# Editing a minibinder against the phosphocarrier protein HPr

The target was the phosphocarrier protein HPr, from the Terrabacteria group.

Target sequence: MRVETIIKHEIGLHARPAAMFVQSASKYQADICVTYNGKEANGKSLLSVLGLGITKNAPITIHAVGQDSQAALQELQALIDGNFGE

Starting binder sequence: SVEELQARIDKIRKKMDRIEKRQFALKAVAYAYFLQVKAASGEENVDKVVALMDPKIAKRLTRRLMKFYYKLDKLQKKVNALKAAKAALEQ

Here is the predicted structure of the unmutated complex.
């Protein structure tokens, strides 16, 4: 299952938003992958997510594969839509 | 009072700004290290670049970045609660 979304946080998906994303993704059994500018990264690895260099208003794709993949994507989408609680 | 709640919000926001600057500086160090490892290895895959990092350095960077996140998250929750209380008084 796959979700495509735009990161609209002022500083992009790095620093606090990246840490929050990784913490949320790590709760699930599903494999979670983030794609930006043709680059893929493990969504459960903070340093990998930061290595993507995602900026404000960047379109990203989130993939999840596993038994709880739908729940994982729903939580991650809600997190992004809620602007990481800000 | 509304003025007291706003003053508390402003004080917490000022503290958050200082912490965010430190977290940004640490993130810049982490990303520079990522690029250094990528350049030295010739590896294009992000996860493989991270796997090539010195494990002690990678663990320390992750732990310190997460520590800033937890501190900022706690302060953001306090700000959100104060904003809700202020909005309730303004009705």
């Amino acid at each position: 299952m796959r979700v495509e979304t735009i990161i609209k946080h002022e500083i992009g998906l790095h620093a606090r938003p990246a840490a929050m994303f990784v913490q949320s993704a790590s709760k699930y059994q599903a494999d979670i992958c983030v794609t930006y500018n043709g680059k893929e990264a493990n969504g459960k690895s903070l340093l990998s997510v930061l290595g993507l260099g995602i900026t404000k208003n960047a379109p990203i794709t989130i993939h999840a594969v596993g038994q709880d993949s739908q729940a994982a994507l729903q939580e991650l989408q809600a997190l992004i839509d809620g602007n990481f609680g800000e | 009072s509304v003025e007291e709640l706003q003053a508390r919000i402003d004080k917490i926001r000022k503290k958050m700004d200082r912490i965010e600057k430190r977290q940004f500086a640490l993130k810049a160090v982490a990303y520079a290290y990522f690029l250094q490892v990528k350049a030295a290895s010739g590896e294009e895959n992000v996860d493989k670049v991270v796997a090539l990092m010195d494990p002690k350095i990678a663990k320390r960077l992750t732990r310190r970045l997460m520590k800033f996140y937890y501190k900022l998250d706690k302060l953001q929750k306090k700000v959100n609660a104060l904003k809700a209380a202020k909005a309730a008084l303004e009705q």

Every structure and binding outcome here came from prediction, and none was measured.

## Design 1: Y69T and D73N

Where Y69T and D73N were made, predicted affinity climbed, and this design became the parent. Both positions lay on the binder's third helix. Tyr69 had covered the target's Ala19, Met20 and Gln23, hydrogen bonding to the last, whereas the smaller threonine kept only Ala19. Asp73 had made no lasting contact, but asparagine hydrogen bonded to the target's Arg16 and rested against its Met20. The binder's Met66 also reached the target's Val22. Removing the ring may have let the helix settle better, though neither edit was tested alone.

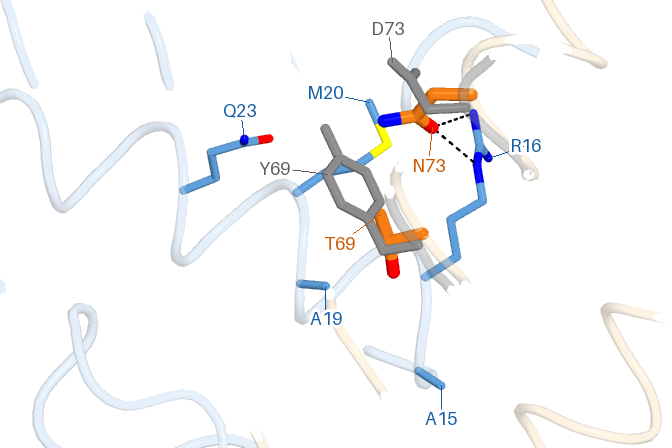
Y69T and D73N near the target's Arg16, Ala19, Met20 and Gln23, with old side chains gray, new ones orange and target residues blue. Only one of the repeated predictions is pictured each time, with dashes for its possible hydrogen bonds; the description keeps to bonds found in a majority of the models.

## Design 2: Q23V and N73Y

Per the model, Q23V with N73Y probably impaired recognition of the target severely. The binder's Gln23, on the first helix, had lain against the target's Ala15 and Arg16; the shorter valine only grazed Ala15. Tyr73 kept the target's Met20 but lost the hydrogen bond to Arg16. Both edits thus loosened the hold on that arginine, a plausible cause.

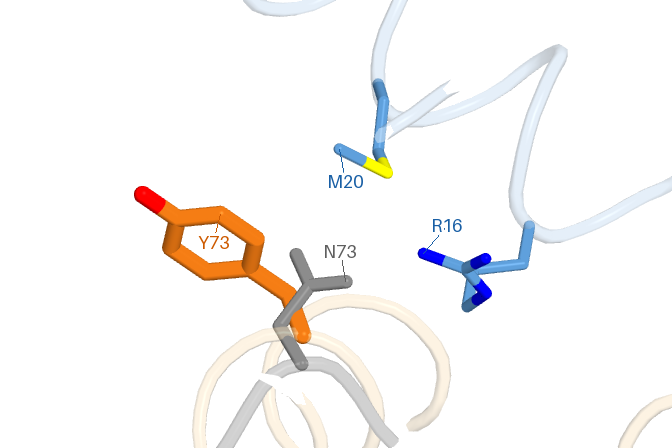
N73Y beside the target's Arg16 and Met20.

## Design 3: Q23L and D47L

The binder with Q23L and D47L was expected to bind far less avidly than the parent. Its complex could not be modelled reliably, so only the old contacts were informative. Asp47, on the binder's second helix, had sat against the target's Ala41 and Asn42, hydrogen bonding to the Asn42 backbone and to Ser48. A leucine side chain could make neither bond, although the loss of the binder's Gln23 may also have mattered.

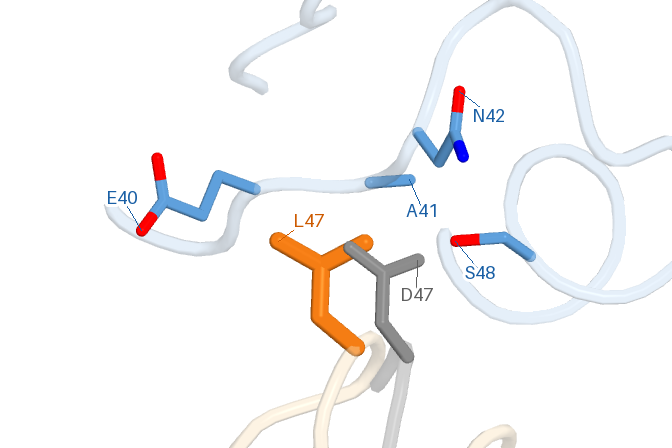
D47L with the target's Glu40, Ala41, Asn42 and Ser48.

## Design 4: D47N and N73K

D47N and N73K together sharply weakened predicted affinity, and the binder's placement was again uncertain. Asparagine preserved the size of Asp47 but replaced a hydrogen-bond acceptor with a donor and removed the charge. Lysine put a positive charge where the binder's Asn73 had bonded to the target's Arg16. Either change could have been responsible.

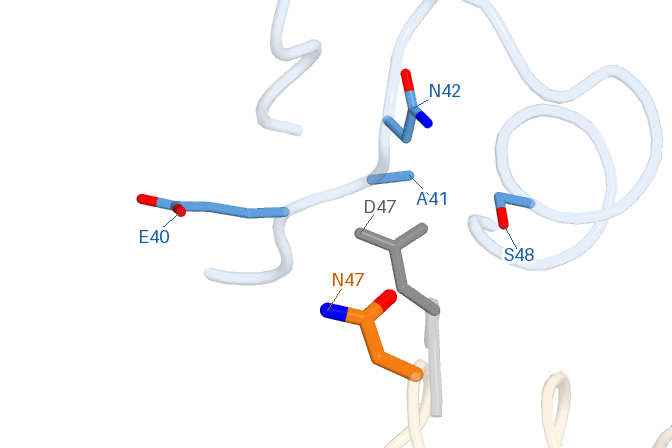
D47N, laid onto the earlier design's pose, with the target's Glu40, Ala41, Asn42 and Ser48.

## Design 5: D47R and L72F

The D47R and L72F variant, set against the parent, was predicted to be a much weaker binder. No trustworthy arrangement of the complex emerged. Arginine, a long, positive donor, seemed a poor substitute for the compact acceptor at binder position 47. Phenylalanine also added bulk on the third helix, where Leu72 had leaned on the target's Arg16.

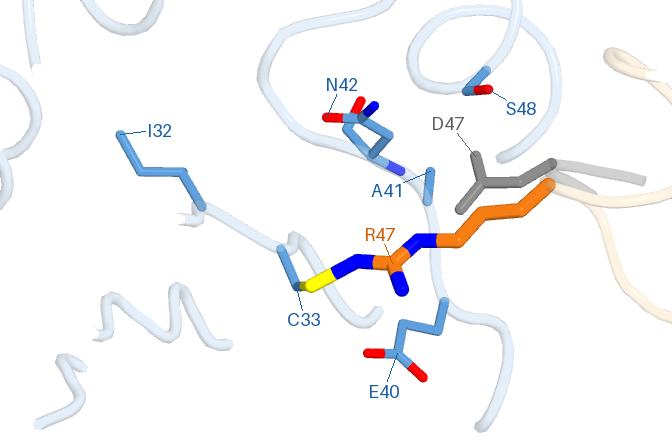
D47R among the target's Cys33, Glu40, Ala41, Asn42 and Ser48.

## Design 6: A58V and L61K

With A58V and L61K in place, modelled affinity fell. Both original residues, on the binder's third helix, had only brushed the target's Leu47. Val58 made fuller contact with it, while Lys61 made no persistent contact with the target. A charge beside this hydrophobic side chain may have cost more than the valine gained.

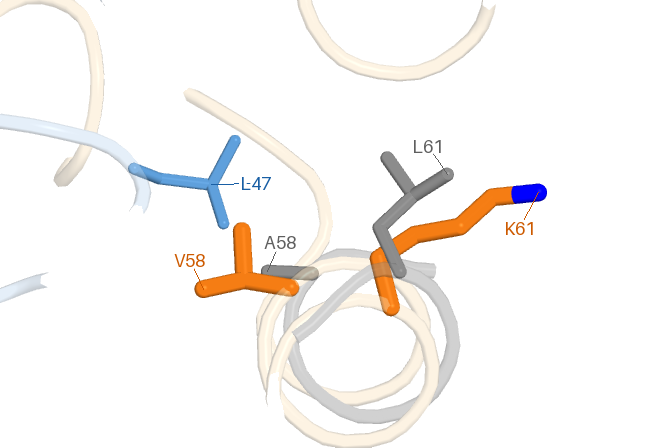
A58V and L61K beside the target's Leu47.

## Design 7: F34L and Q76R

According to the model, F34L with Q76R probably left recognition intact, and the parent was kept. Leu34, on the binder's first helix, covered the target's Gly51 as phenylalanine had. On the third helix, Gln76 had touched the target's Glu86; arginine formed a salt bridge with it but also approached the target's like-charged Arg16. The binder's Asn73 lost the target's Met20, and its Asn80 lost a hydrogen bond to the target's Gly85 backbone. Gains and losses may have cancelled.

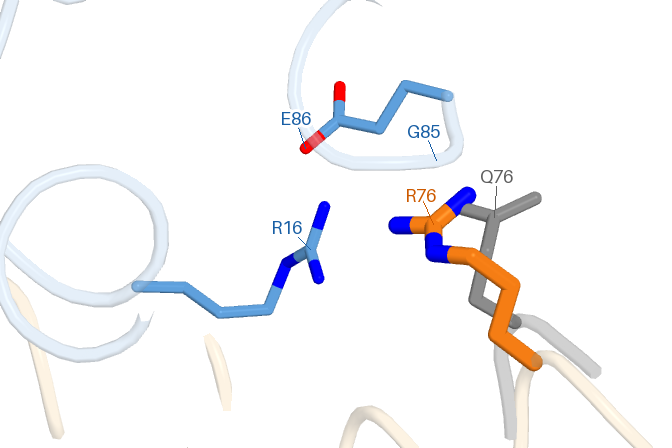
Q76R with the target's Arg16, Gly85 and Glu86.

## Design 8: V46W and L65Y

The binder carrying V46W and L65Y was predicted to bind much less avidly than the parent. On the second helix, Val46 had fitted against the target's Ala41, Ser48 and Gly51; tryptophan gave up Ala41 but hydrogen bonded to the target backbone at Leu47 and Ser48. On the third, Leu65 had touched only the target's Leu46, while tyrosine added Ala15, Ala19, Leu50 and a bond to the Ala15 backbone. However, the binder's Gln23 lost the target's Arg16 and its Tyr31 lost Gly51, suggesting that the larger rings displaced the first helix.

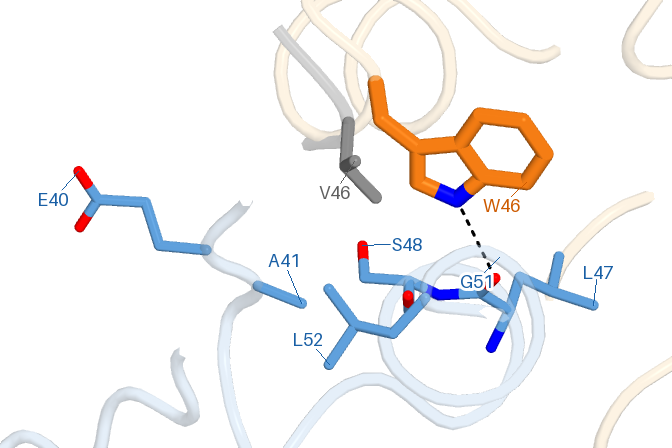
V46W with the target's Ala41, Leu47, Ser48, Gly51 and Leu52.

## Design 9: F34M and L61I

F34M and L61I left computed affinity about as it was, and neither was carried forward. The binder's Met34 kept the target's Gly51 and also reached its Leu47, which Ile61 skimmed just as leucine had. Both positions appeared to tolerate these hydrophobic exchanges.

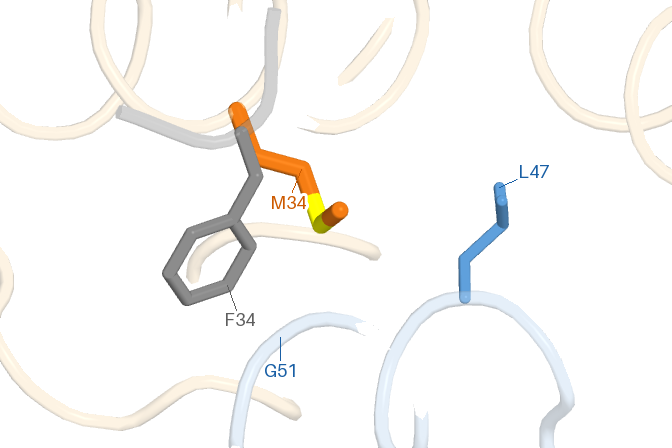
F34M beside the target's Leu47 and Gly51.

## Design 10: Q23H and T69Y

Compared with the parent, the Q23H and T69Y variant was a far weaker binder in the prediction. His23 retained the glutamine's contacts with the target's Ala15 and Arg16. The restored Tyr69 spread beyond the target's Ala19 to Arg16, Met20 and Gln23, but other third-helix residues let go: Met66 of the target's Val22, Asn73 of its Met20 and Gln76 of its Glu86. The ring may have propped the helix away, though a cost from histidine could not be excluded.

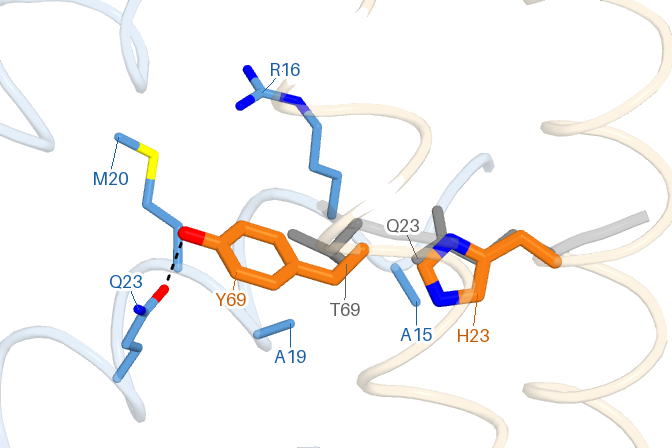
T69Y and Q23H with the target's Ala15, Arg16, Ala19, Met20 and Gln23.

## Design 11: D47I and L61M

Where D47I and L61M were made, predicted affinity dropped steeply, and the model could not place the binder with any certainty. Isoleucine lacked the oxygens needed for Asp47's bonds to the target's Asn42 and Ser48. That seemed a likelier cause than the conservative change at the binder's peripheral Leu61.

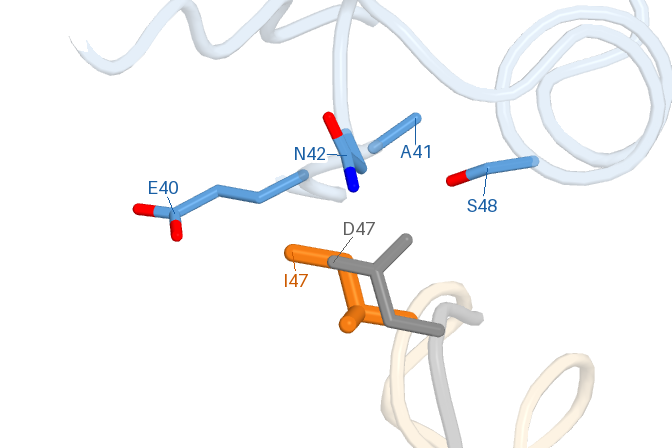
D47I with the target's Glu40, Ala41, Asn42 and Ser48.

## Design 12: F24L and F34L

Per the model, F24L with F34L probably enhanced recognition of the target, and this design became the parent. Phe24, on the binder's first helix, had not engaged the target consistently. Leucine there settled against the target's Ala15, which the binder's Lys27 no longer touched. Leu34 again preserved the contact with the target's Gly51. Design 7 had included F34L without a net gain, hinting at a role for Leu24, but its different partner edit left the credit unresolved.

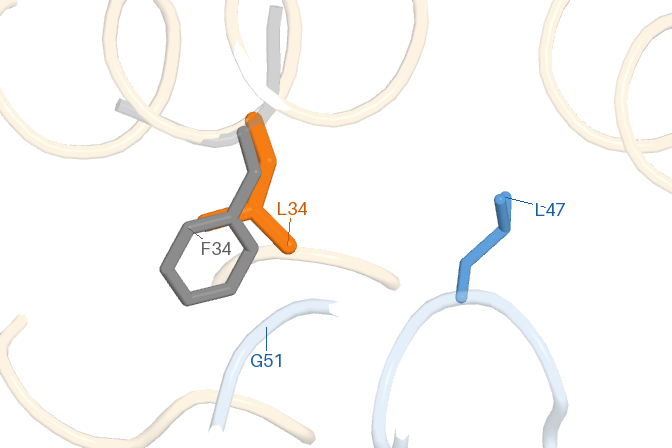
F34L beside the target's Leu47 and Gly51.

## Design 13: V50A and Q76S

The binder with V50A and Q76S was expected to bind far less avidly than the parent. Val50, on the second helix, had nestled against the target's Leu47 and Ser48, which alanine scarcely reached. Ser76 gave up the glutamine's contact with the target's Glu86 and only grazed Gly85, while the binder's Asn80 lost its bond to the Gly85 backbone. Shortening both side chains probably left the interface underfilled.

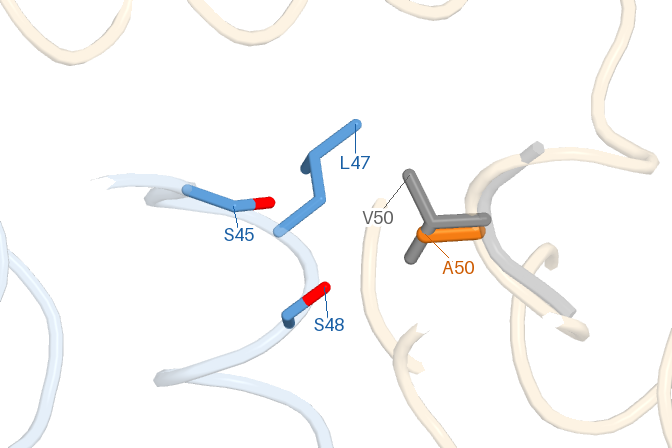
V50A with the target's Ser45, Leu47 and Ser48.

## Design 14: K27R and D47L

K27R and D47L greatly weakened predicted affinity. Arg27, on the binder's first helix, kept the lysine's contacts with the target's His14 and Leu50 and added a hydrogen bond to His14. The binder's Leu47 lay against the target's Glu40, Ala41 and Asn42, but the bonds to Asn42 and Ser48 were gone. The binder's Val46 and Tyr31 also lost the target's Ala41 and Gly51, respectively. Hydrophobic contact apparently could not replace the aspartate's polar anchoring.

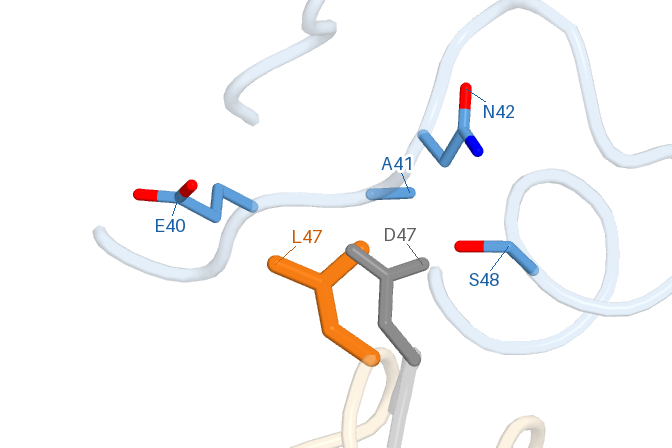
D47L with the target's Glu40, Ala41, Asn42 and Ser48.

## Design 15: L65Y and N73E

The L65Y and N73E variant was modelled as a much weaker binder than the parent. Tyr65 again reached past the target's Leu46 to Ala15, Ala19 and Leu50, bonding to the Ala15 backbone. Glu73 kept the target's Met20 but, despite its complementary charge, lost the hydrogen bond to Arg16. That loss, crowding by the tyrosine, or both could have accounted for the result.

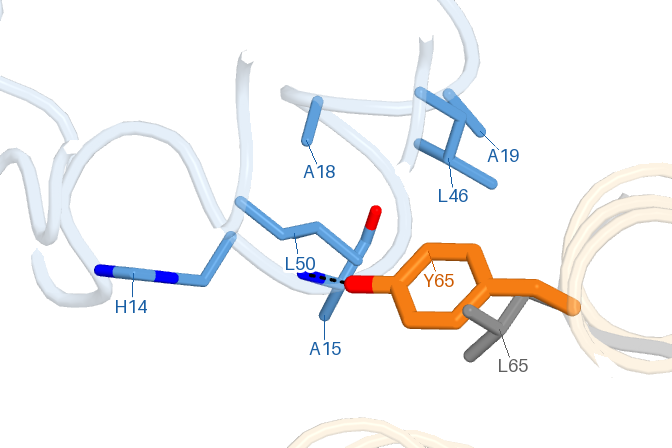
L65Y among the target's His14, Ala15, Ala19, Leu46 and Leu50.

## Design 16: K27E and V46I

With K27E and V46I, predicted affinity rose, and this design became the parent. Glu27 stayed against the target's His14 and Leu50 and added hydrogen bonds to His14 and the Ala15 backbone. A carboxylate can accept a bond from a backbone amide, which lysine's side chain cannot. Ile46 kept the target's Ser48 and Gly51 and traded Ala41 for Lys39 and Leu52. The binder's Leu24 also reached the target's Ile11, and its Lys38 no longer sat near the target's like-charged Lys39. Either edit, or both, may have supplied the gain.

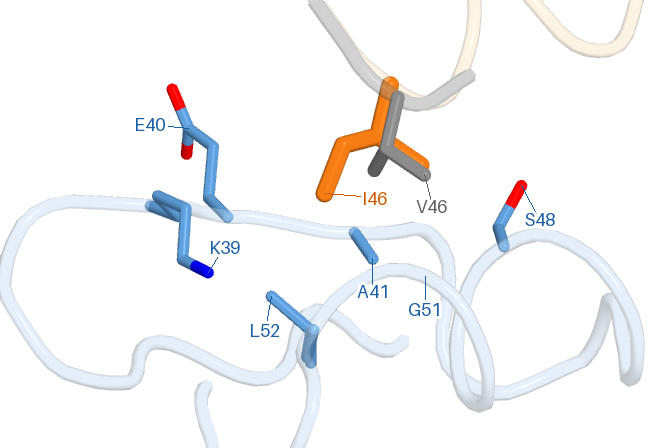
V46I with the target's Lys39, Ala41, Ser48, Gly51 and Leu52.

## Design 17: E20D and L61V

In the model, E20D with L61V probably left recognition unchanged, so the parent stood. Glu20, on the binder's first helix, had touched the target's Ile11, which the shorter aspartate no longer held. Val61, like leucine, only skimmed the target's Leu47. Neither contact seemed to carry much weight.

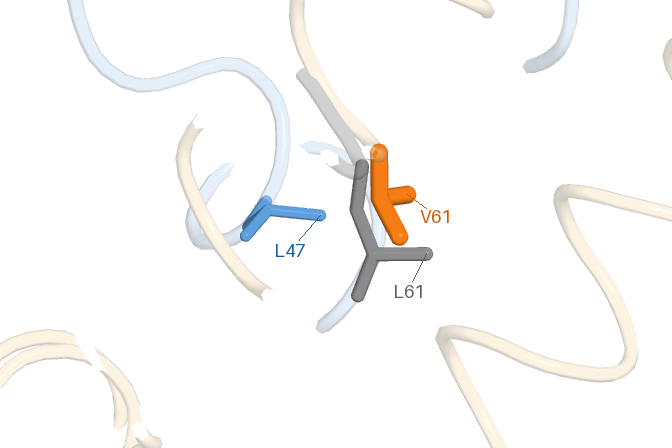
L61V beside the target's Leu47.

## Design 18: T69V and Q76Y

The binder with T69V and Q76Y was expected to bind less avidly than the parent. Val69 touched the target's Arg16 and Ala19, as threonine had in this parent, and Tyr76 added Arg16 to the existing contact with the target's Glu86. Further back along the helix, the binder's Thr62 lost the target's Leu46 and its Met66 lost Val22. The helix may have shifted, but the contacts did not show which edit was responsible.

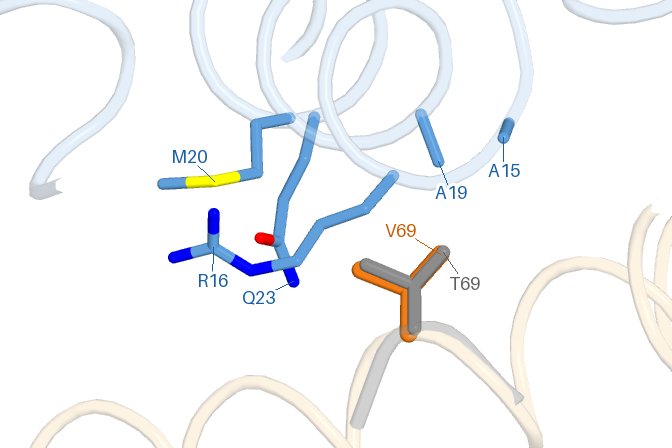
T69V with the target's Ala15, Arg16, Ala19, Met20 and Gln23.

## The resulting binder

The best overall was design 16, carrying F24L, K27E, F34L, V46I, Y69T and D73N. It was predicted to bind far better than the starting binder, with a confidently modelled interface.

Final binder sequence: SVEELQARIDKIRKKMDRIEKRQLALEAVAYAYLLQVKAASGEENIDKVVALMDPKIAKRLTRRLMKFTYKLNKLQKKVNALKAAKAALEQ

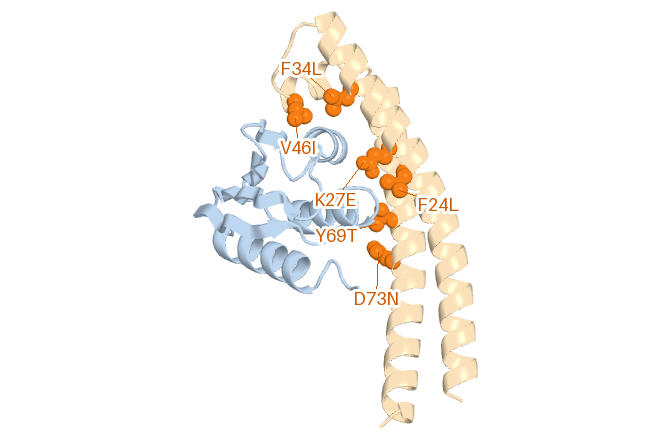
The whole final complex, with the target pale blue, the binder pale orange and side chains that differ from the start as orange spheres.

## What the predictions favored

Because edits came in pairs, these preferences were inferences. The clearest was for aspartate at binder position 47, bonded to the target's Ser48 and Asn42 backbone. Every design replacing it, even with asparagine, fared far worse. Around the target's Ala15 and Arg16, the predictions favored the binder's Gln23 and Asn73, whose replacement also always accompanied large losses, and Glu27, bonded to the target's His14 and Ala15 backbone.

Medium-sized hydrophobic side chains suited the nonpolar patches: the binder's Leu24 against the target's Ile11 and Ala15, Ile46 and Val50 along its stretch from Leu47 to Leu52, and Leu65 and Met66 against its Leu46. A small threonine suited binder position 69 and glutamine sufficed at 76, while 20, 34 and 61 tolerated conservative changes.

The changes to avoid, each seen alongside another edit, were lysine at binder position 61, shortening at 50 and 76, and large rings at 46, 65 and 69. Those rings made new contacts, yet the predictions favored compact side chains that kept the polar anchors and all three helices seated.